# Shaping a minibinder against an Enterobacterales helix-turn-helix transcriptional regulator

The binder covers a surface of helices and loops on its target, a helix-turn-helix transcriptional regulator from Enterobacterales. Aromatic and aliphatic side chains lie there alongside charged residues and exposed backbone. The starting design, a 93-residue minibinder, meets this surface with its first two helices.

Target sequence, possibly one domain of the protein: MTLLTLKITYKTGFELKLWRRGMNWDQERAAEELGVSVRTYKRYEKAQNIAKLIELATFALSTKMTKE

Starting binder sequence: SEEIIRELERILRNAKEEAIAIRETIRTSKDREFLKILENYVQNNINFMKAVIDFIKEEKPKSEEERRRYEKLIKDFEDMIKIYRKLLSRLKQ

Backbone model:
Amino acid sequence: MTLLTLKITYKTGFELKLWRRGMNWDQERAAEELGVSVRTYKRYEKAQNIAKLIELATFALSTKMTKE
Amino acid sequence: SEEIIRELERILRNAKEEAIAIRETIRTSKDREFLKILENYVQNNINFMKAVIDFIKEEKPKSEEERRRYEKLIKDFEDMIKIYRKLLSRLKQ
């Protein structure tokens, strides 16, 4: 069993927003962690589907230990 | 709205499937580094589901039927969080 078999991935802007809220991040922090502008990040949260690259980035961030 | 409810039901279904895979991984894996990665993932998915519940509580139902569906979803996500917390406890041992 590997991480590649896990299916809870964030595919839509709706899921991305809830993922960010679960991380206890504002949009500025989420944009910084993803390496995009806040304006670009806000567009992602409104999209019906997010780019595969962003989906994979959020998955990777979800596996890291985050000190809050 | 019906679109939001369908999306939430898909999220819940995926969480149920993933819990099964995670439980099996905990039972069979000897890879301590991989299990630590999985621990972080489980914790972050608990946080995600808490955000889902908060979102549903912020919604204003437009009918009694919608209110009952929202209440059921909250209960189902709360139950799923309990399952994930047990997985997390096993991972921390």
């Amino acid at each position: 069993m590997t991480l590649l078999t896990l299916k809870i991935t964030y595919k839509t802007g709706f899921e991305l927003k809830l993922w960010r809220r679960g991380m206890n991040w504002d949009q500025e922090r989420a944009a910084e962690e993803l390496g995009v502008s806040v304006r670009t990040y806000k567009r992602y949260e409104k999209a019906q589907n997010i780019a595969k690259l962003i989906e994979l980035a959020t998955f990777a961030l979800s596996t890291k230990m985050t000190k809050e | 709205s019906e679109e939001i409810i369908r999306e939430l039901e898909r999220i819940l279904r995926n969480a149920k499937e993933e819990a099964i895979a995670i439980r099996e991984t905990i039972r069979t894996s000897k890879d301590r580094e991989f299990l630590k990665i999985l621990e972080n993932y489980v914790q972050n998915n608990i946080n995600f589901m808490k955000a889902v519940i908060d979102f549903i509580k912020e919604e204003k139902p437009k009918s009694e039927e919608e209110r009952r569906r929202y209440e059921k979803l909250i209960k189902d996500f709360e139950d799923m969080i309990k399952i994930y917390r047990k997985l997390l406890s096993r991972l921390k041992q």

All structures and outcomes here are computer predictions, with nothing measured in a lab. Changes are always in the binder, and each mutant is built from and compared with the best design so far.

## Mutant 1: D54Q

What does D54Q in helix 2 do?

Prediction: The mutant is expected to be a far weaker binder. Binder D54 only grazes target R21, yet with glutamine no reliable complex emerges. Losing a negative charge near the arginine may matter, though so faint a contact hardly explains the size of the effect.

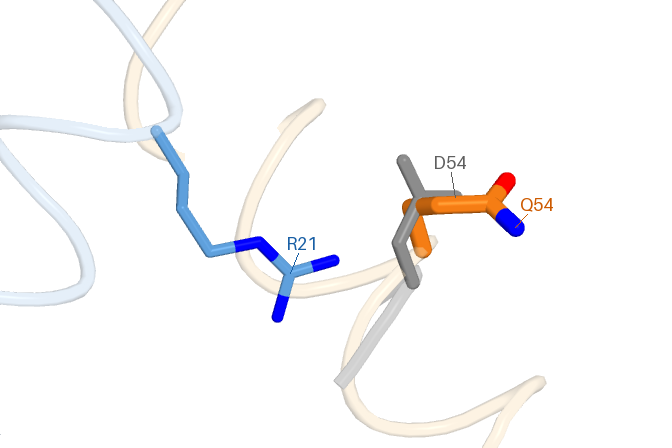
D54Q beside target R21, with the old side chain gray, the new one orange and target residues blue. In every panel, a dashed line is a polar contact in that particular model; a bond that most other predictions lack is treated as absent in the text.

## Mutant 2: V52W

How does V52W in helix 2 fare?

Prediction: A much weaker binder is expected. Binder V52 makes only glancing contact with target L18, and the tryptophan version cannot be placed confidently. There may be too little room for the large indole ring.

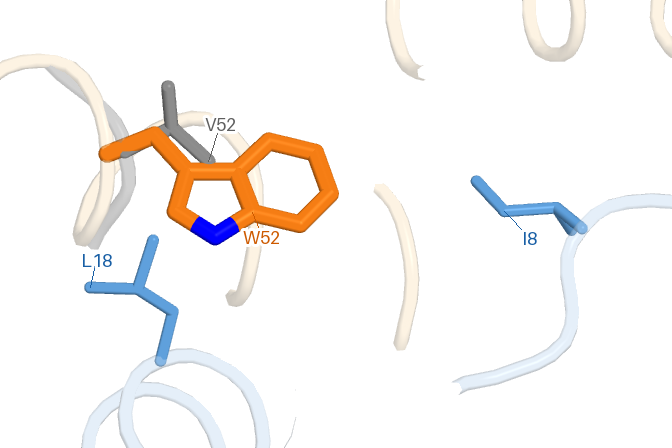
V52W overlaid on the earlier design's pose, near target I8 and L18.

## Mutant 3: E58D

What follows from E58D in helix 2?

Prediction: This is expected to be a far weaker binder. Binder E58 forms a salt bridge with target R21, while the mutant's binding mode is uncertain. Aspartate keeps the charge but is one carbon shorter, which suggests that reach matters.

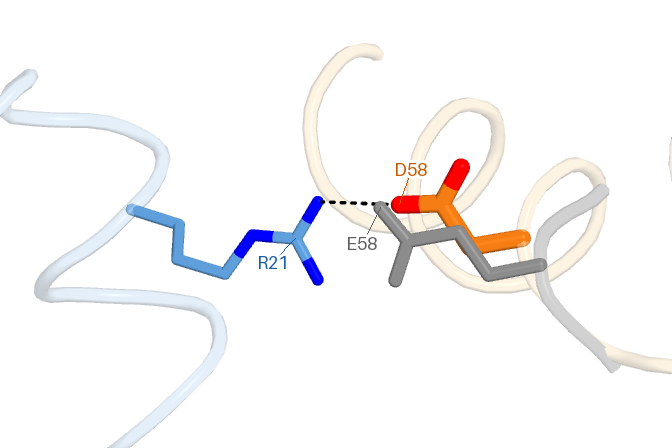
E58D beside target R21.

## Mutant 4: R10A+F55L

What happens when R10A in helix 1 joins F55L in helix 2?

Prediction: The pair is expected to make a much weaker binder, with no dependable pose. Binder R10 forms a salt bridge with target E15, and binder F55 rests against target F14 and L18. Alanine removes the charge and leucine offers less nonpolar surface, so either could be responsible.

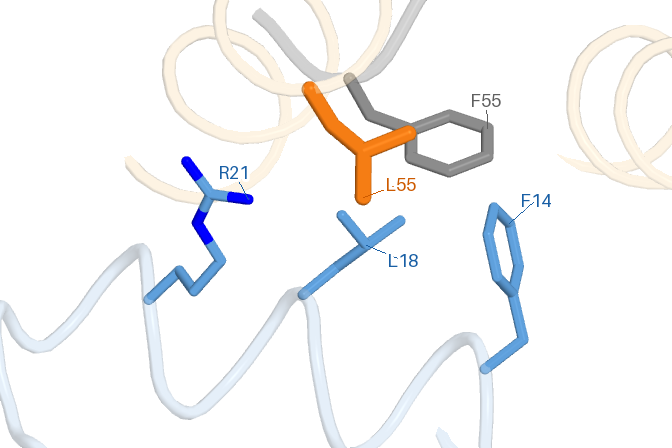
F55L with target F14, L18 and R21.

## Mutant 5: F48M

How does F48M in helix 2 compare?

Prediction: Expect a far weaker binder. The ring of binder F48 nestles against target Y10, L18 and W19, and with methionine the complex is no longer well defined. Methionine is also hydrophobic, so this patch probably favors a flat, rigid aromatic shape.

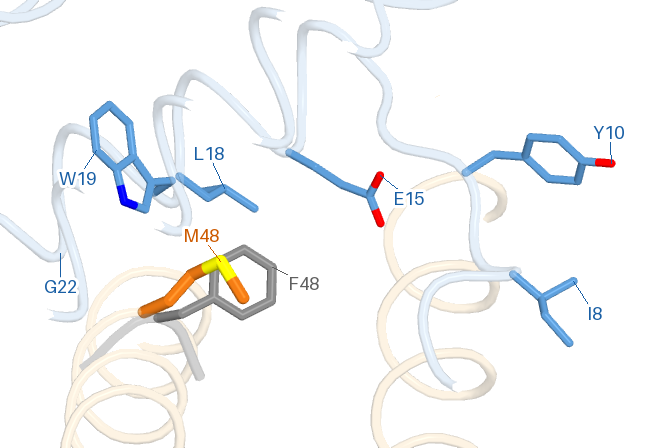
F48M among target Y10, L18 and W19.

## Mutant 6: K36M+N47R

What comes of K36M+N47R, both in helix 2?

Prediction: The result is expected to be a much weaker binder, and its placement is unresolved. Binder K36 has no consistent target contact, whereas binder N47 lies against target G22. Arginine could crowd that close approach, but its effect cannot be separated from that of K36M.

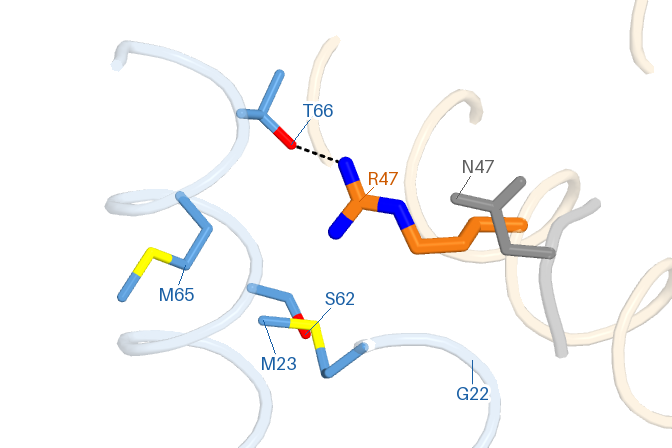
N47R near target G22, M23 and T66.

## Mutant 7: N40K+N45T

Where does N40K+N45T in helix 2 rank?

Prediction: It is expected to be a far weaker binder, without a trustworthy pose. Binder N40 touches target T63 and hydrogen-bonds to its backbone, while binder N45 contacts target I8. Lysine may not reproduce the amide's bond, and beta-branched threonine may suit the helix poorly.

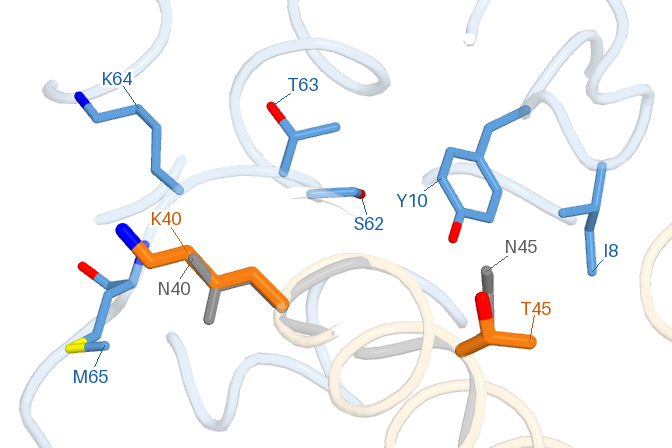
N40K+N45T overlaid on the earlier design's pose, near target I8, Y10 and T63.

## Mutant 8: N14D+F48E

What is the effect of N14D in helix 1 with F48E in helix 2?

Prediction: A far weaker binder is expected, and no clear arrangement emerges. Binder N14 only brushes target K7, while binder F48 covers target Y10, L18 and W19. Burying a carboxylate there is plausibly costly, although N14D may contribute. The starting design remains the best design so far.

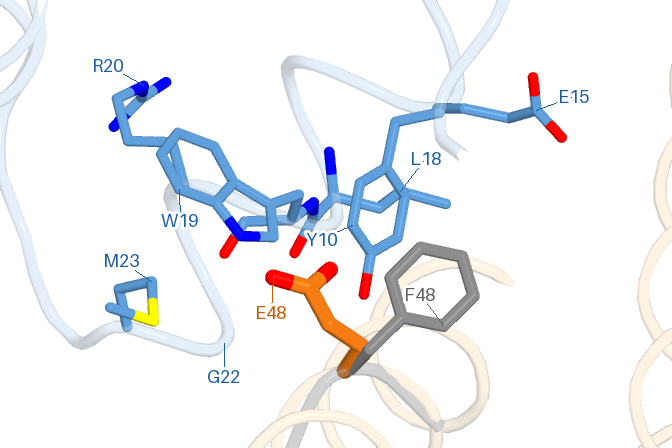
F48E overlaid on the earlier design's pose, among target Y10, L18 and W19.

## Mutant 9: A15L+N45Q

What happens when A15L in helix 1 joins N45Q in helix 2?

Prediction: This mutant is expected to be a stronger binder, and both changes carry forward. Binder L15 packs against target I8, which alanine scarcely reached. Binder Q45 hydrogen-bonds to target Y10, whereas asparagine leaned on target I8.

Binder N14 and E17 also gain packing on target I8 and K7, respectively, while binder E18 loses its contact with target L6 and its backbone bonds to target K7 and I8. The longer side chains may fit this loop better, but neither can be credited alone.

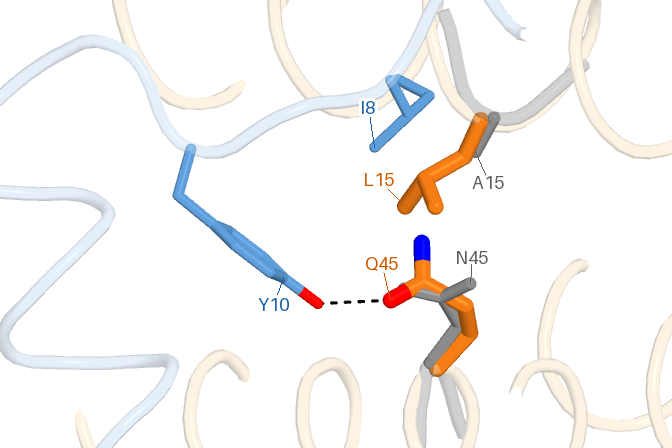
A15L+N45Q beside target I8 and Y10.

## Mutant 10: E7Q

How does E7Q in helix 1 fare?

Prediction: It is expected to bind about equally well, so the change is not kept. Binder Q7 retains glutamate's contact with target F14 and adds a hydrogen bond to target T12. Losses elsewhere may offset this: binder L15 and E17 stop packing on target I8 and K7, and binder Y41 loses its bond to the backbone of target I8.

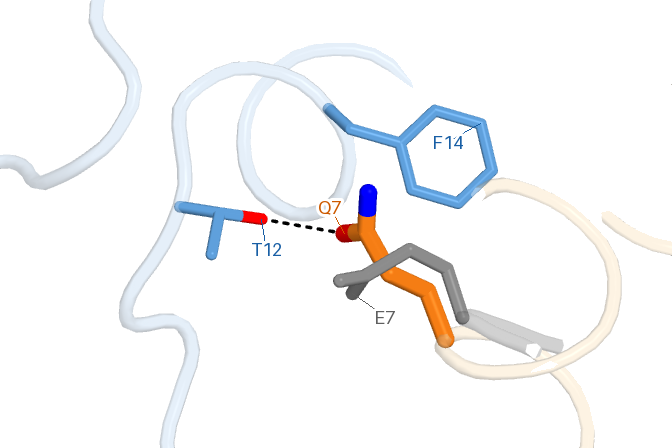
E7Q with target T12 and F14.

## Mutant 11: F34Q+F48Q

What follows from F34Q+F48Q in helix 2?

Prediction: Together they are expected to give a much weaker binder. Binder Q34 keeps the old ring's contact with target L3, drops target T2 and bonds to the backbone of target M1. Binder Q48 gives up target Y10 and L18, touching target W19 and G22 and bonding to the tryptophan's backbone. Other contacts shift too, and the new hydrogen bonds apparently cannot repay the lost aromatic packing.

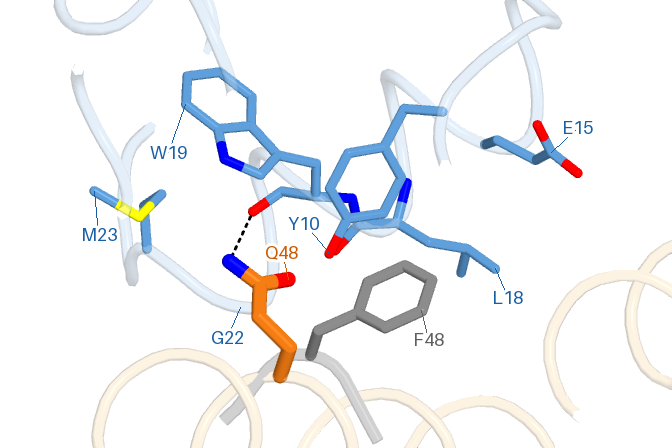
F48Q among target Y10, L18, W19 and G22.

## Mutant 12: Y41L

What does Y41L in helix 2 do?

Prediction: A stronger binder is expected, making this the best design so far. Binder Y41 contacts target L6, F59, S62 and T63 and bonds to the backbone of target I8. Leucine loses that bond and exchanges target L6 for I8 in its packing. Although binder N14, L15 and E17 also lose contacts, a compact nonpolar side chain seems to fit here better.

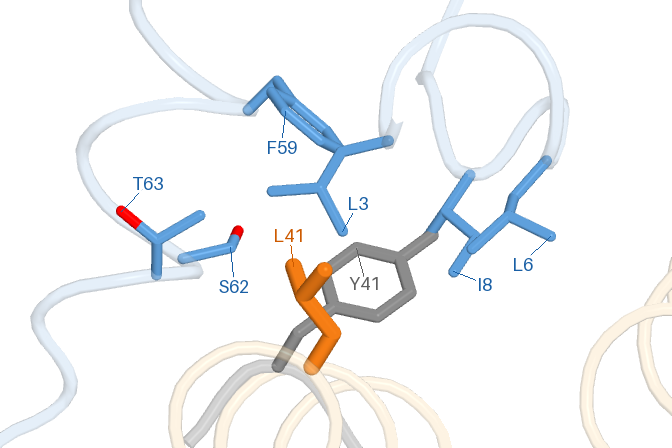
Y41L among target L6, I8, F59, S62 and T63.

## Mutant 13: F48K

Where does F48K in helix 2 rank?

Prediction: The mutant is expected to be a far weaker binder. Binder F48 sits against target Y10, L18 and W19, and lysine yields no convincing complex. A flexible, charged chain is probably a poor substitute for a ring on this largely nonpolar patch.

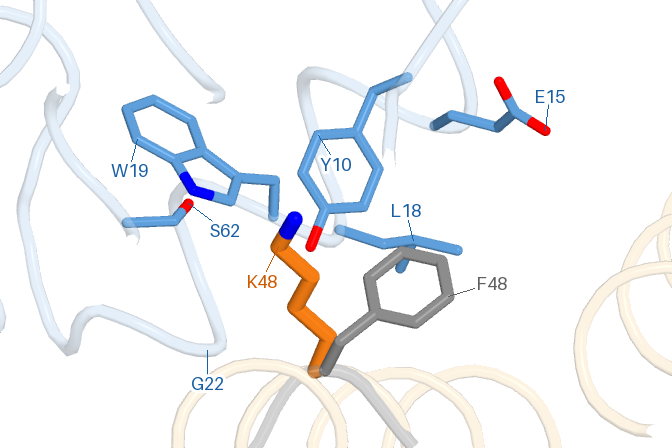
F48K overlaid on the earlier design's pose, among target Y10, L18 and W19.

## Mutant 14: R10L+A51K

What comes of R10L in helix 1 with A51K in helix 2?

Prediction: Expect a much weaker binder, with an uncertain position on the target. Leucine cannot make the salt bridge from binder R10 to target E15. Binder A51 lies against target R21, where lysine would add bulk and like charge. Either change could account for the drop.

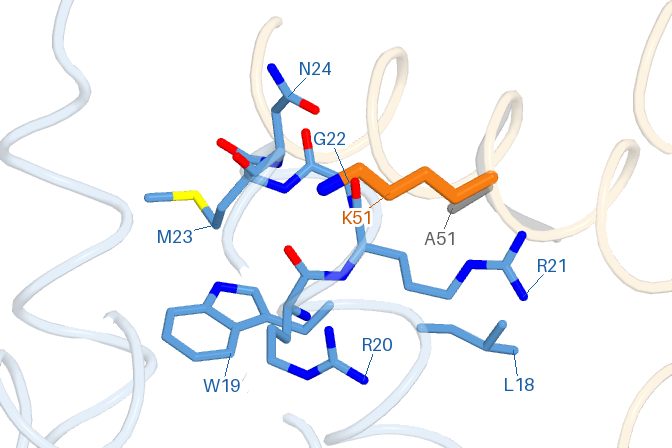
A51K overlaid on the earlier design's pose, near target L18, R21 and G22.

## Mutant 15: F48I+V52R

How does F48I+V52R in helix 2 compare?

Prediction: This is expected to be a far weaker binder, and it has no reliable pose. Isoleucine may cover target Y10, L18 and W19 less well than binder F48 does. Arginine also brings a long, charged chain to where binder V52 just skims target L18, so the cause is ambiguous.

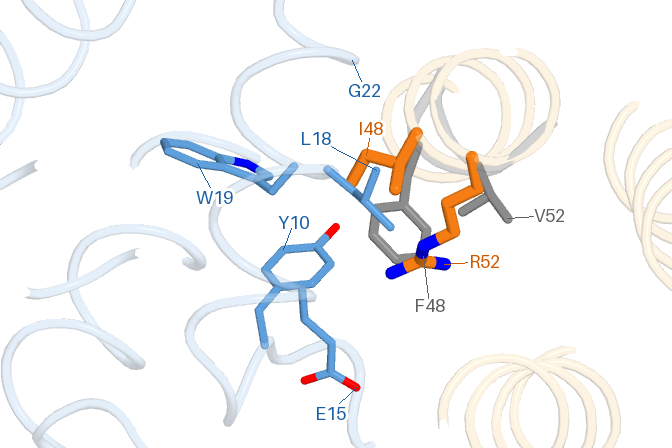
F48I+V52R overlaid on the earlier design's pose, near target Y10, L18 and W19.

## Mutant 16: I37K

What is the effect of I37K in helix 2?

Prediction: It is expected to yield a stronger binder, and the change is kept. Binder K37 contacts target L3 and T63 just as isoleucine does, presumably through its hydrocarbon stem. Binder I22, F34 and L38 gain packing on target I8, T2 and L3, respectively, so the benefit may come from a shift in the overall fit.

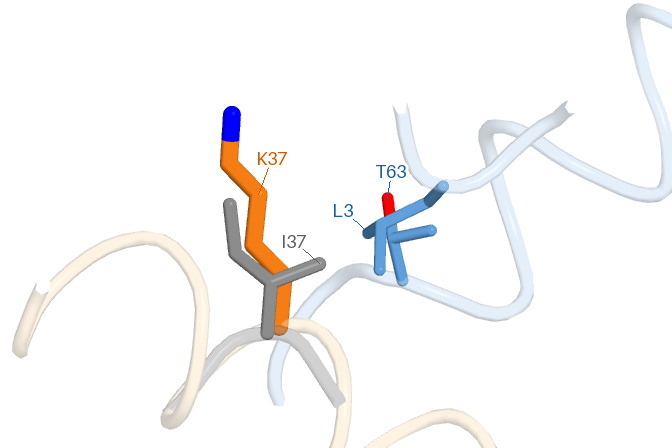
I37K beside target L3 and T63.

## Mutant 17: E7Q+E18A

What follows from E7Q+E18A in helix 1?

Prediction: The pair is expected to make a stronger binder, and both carry forward. Binder Q7 still touches target F14 and adds a bond to target T12. Binder A18 hardly reaches target L6 or I8, whereas glutamate packed on the latter.

Binder I22 moves from target I8 to L6, binder Q43 meets target T66, and binder N44 bonds to the backbone of target S62. Binder I11 and N40 lose touch with target F14 and K64, respectively. E7Q alone was neutral in an earlier design, which hints that the gain involves E18A or the intervening changes.

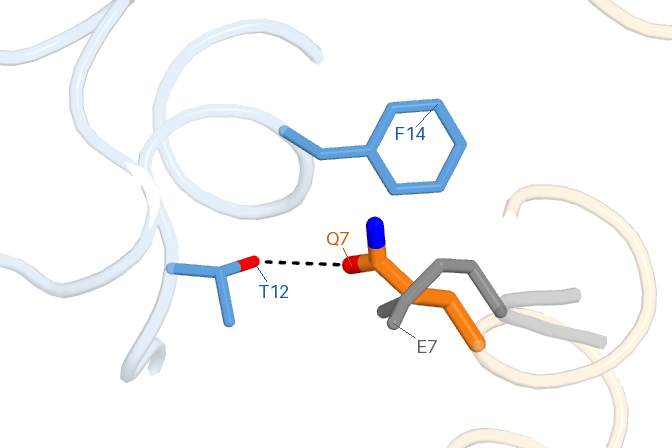
E7Q beside target T12 and F14.

## Mutant 18: L41K+F48E

How does L41K+F48E in helix 2 fare?

Prediction: A far weaker binder is expected, with no well-defined complex. Binder L41 contacts target L3, I8, F59, S62 and T63, and binder F48 contacts target Y10, E15, L18 and W19. Both changes put charge into closely packed sites, where shedding water is probably costly.

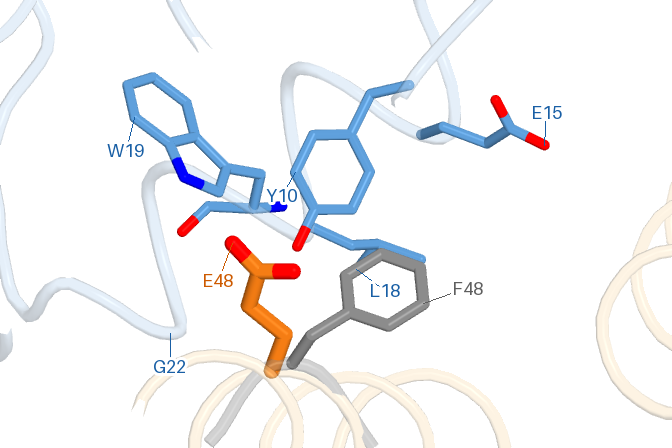
F48E overlaid on the earlier design's pose, among target Y10, E15, L18 and W19.

## The best design: E7Q+A15L+E18A+I37K+Y41L+N45Q

Mutant 17 ranks highest overall. It is expected to be a far stronger binder than the starting design, and its interface is predicted with confidence.

Final sequence: SEEIIRQLERILRNLKEAAIAIRETIRTSKDREFLKKLENLVQNQINFMKAVIDFIKEEKPKSEEERRRYEKLIKDFEDMIKIYRKLLSRLKQ

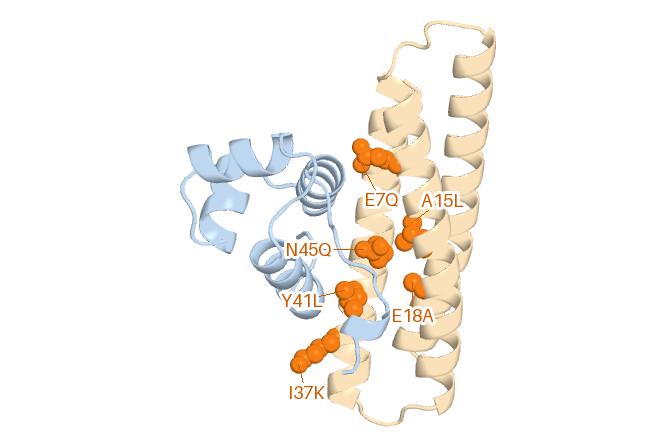
The whole final complex, with the target pale blue, the binder pale orange and side chains that differ from the start as orange spheres.

## What this target wants from a binder

The predictions favor a nonpolar center on binder helix 2: phenylalanine at 48 against target Y10, L18 and W19, and leucine at 41 against target I8 and F59. Binder F34 and F55 extend the packing to target L3 and F14, though neither was changed alone. At binder position 37, lysine is preferred to isoleucine.

Around that center, the favored design pairs binder R10 with target E15 and binder E58 with target R21, and retains binder D54. Amide side chains supply hydrogen bonds: binder Q7 to target T12, binder Q45 to target Y10, and binder N40, N44 and N47 to the target stretch from S62 to T66. Binder L15 and A18 each belong to a favorable pair of changes but make little direct contact in the final model.

The predictions argue against replacing binder F48, even with nonpolar methionine, and against shortening binder E58, swapping binder D54 for glutamine or putting tryptophan at binder position 52. Long, positively charged side chains at binder positions 40, 41, 47, 51 and 52 also look unfavorable, though that evidence comes only from paired changes.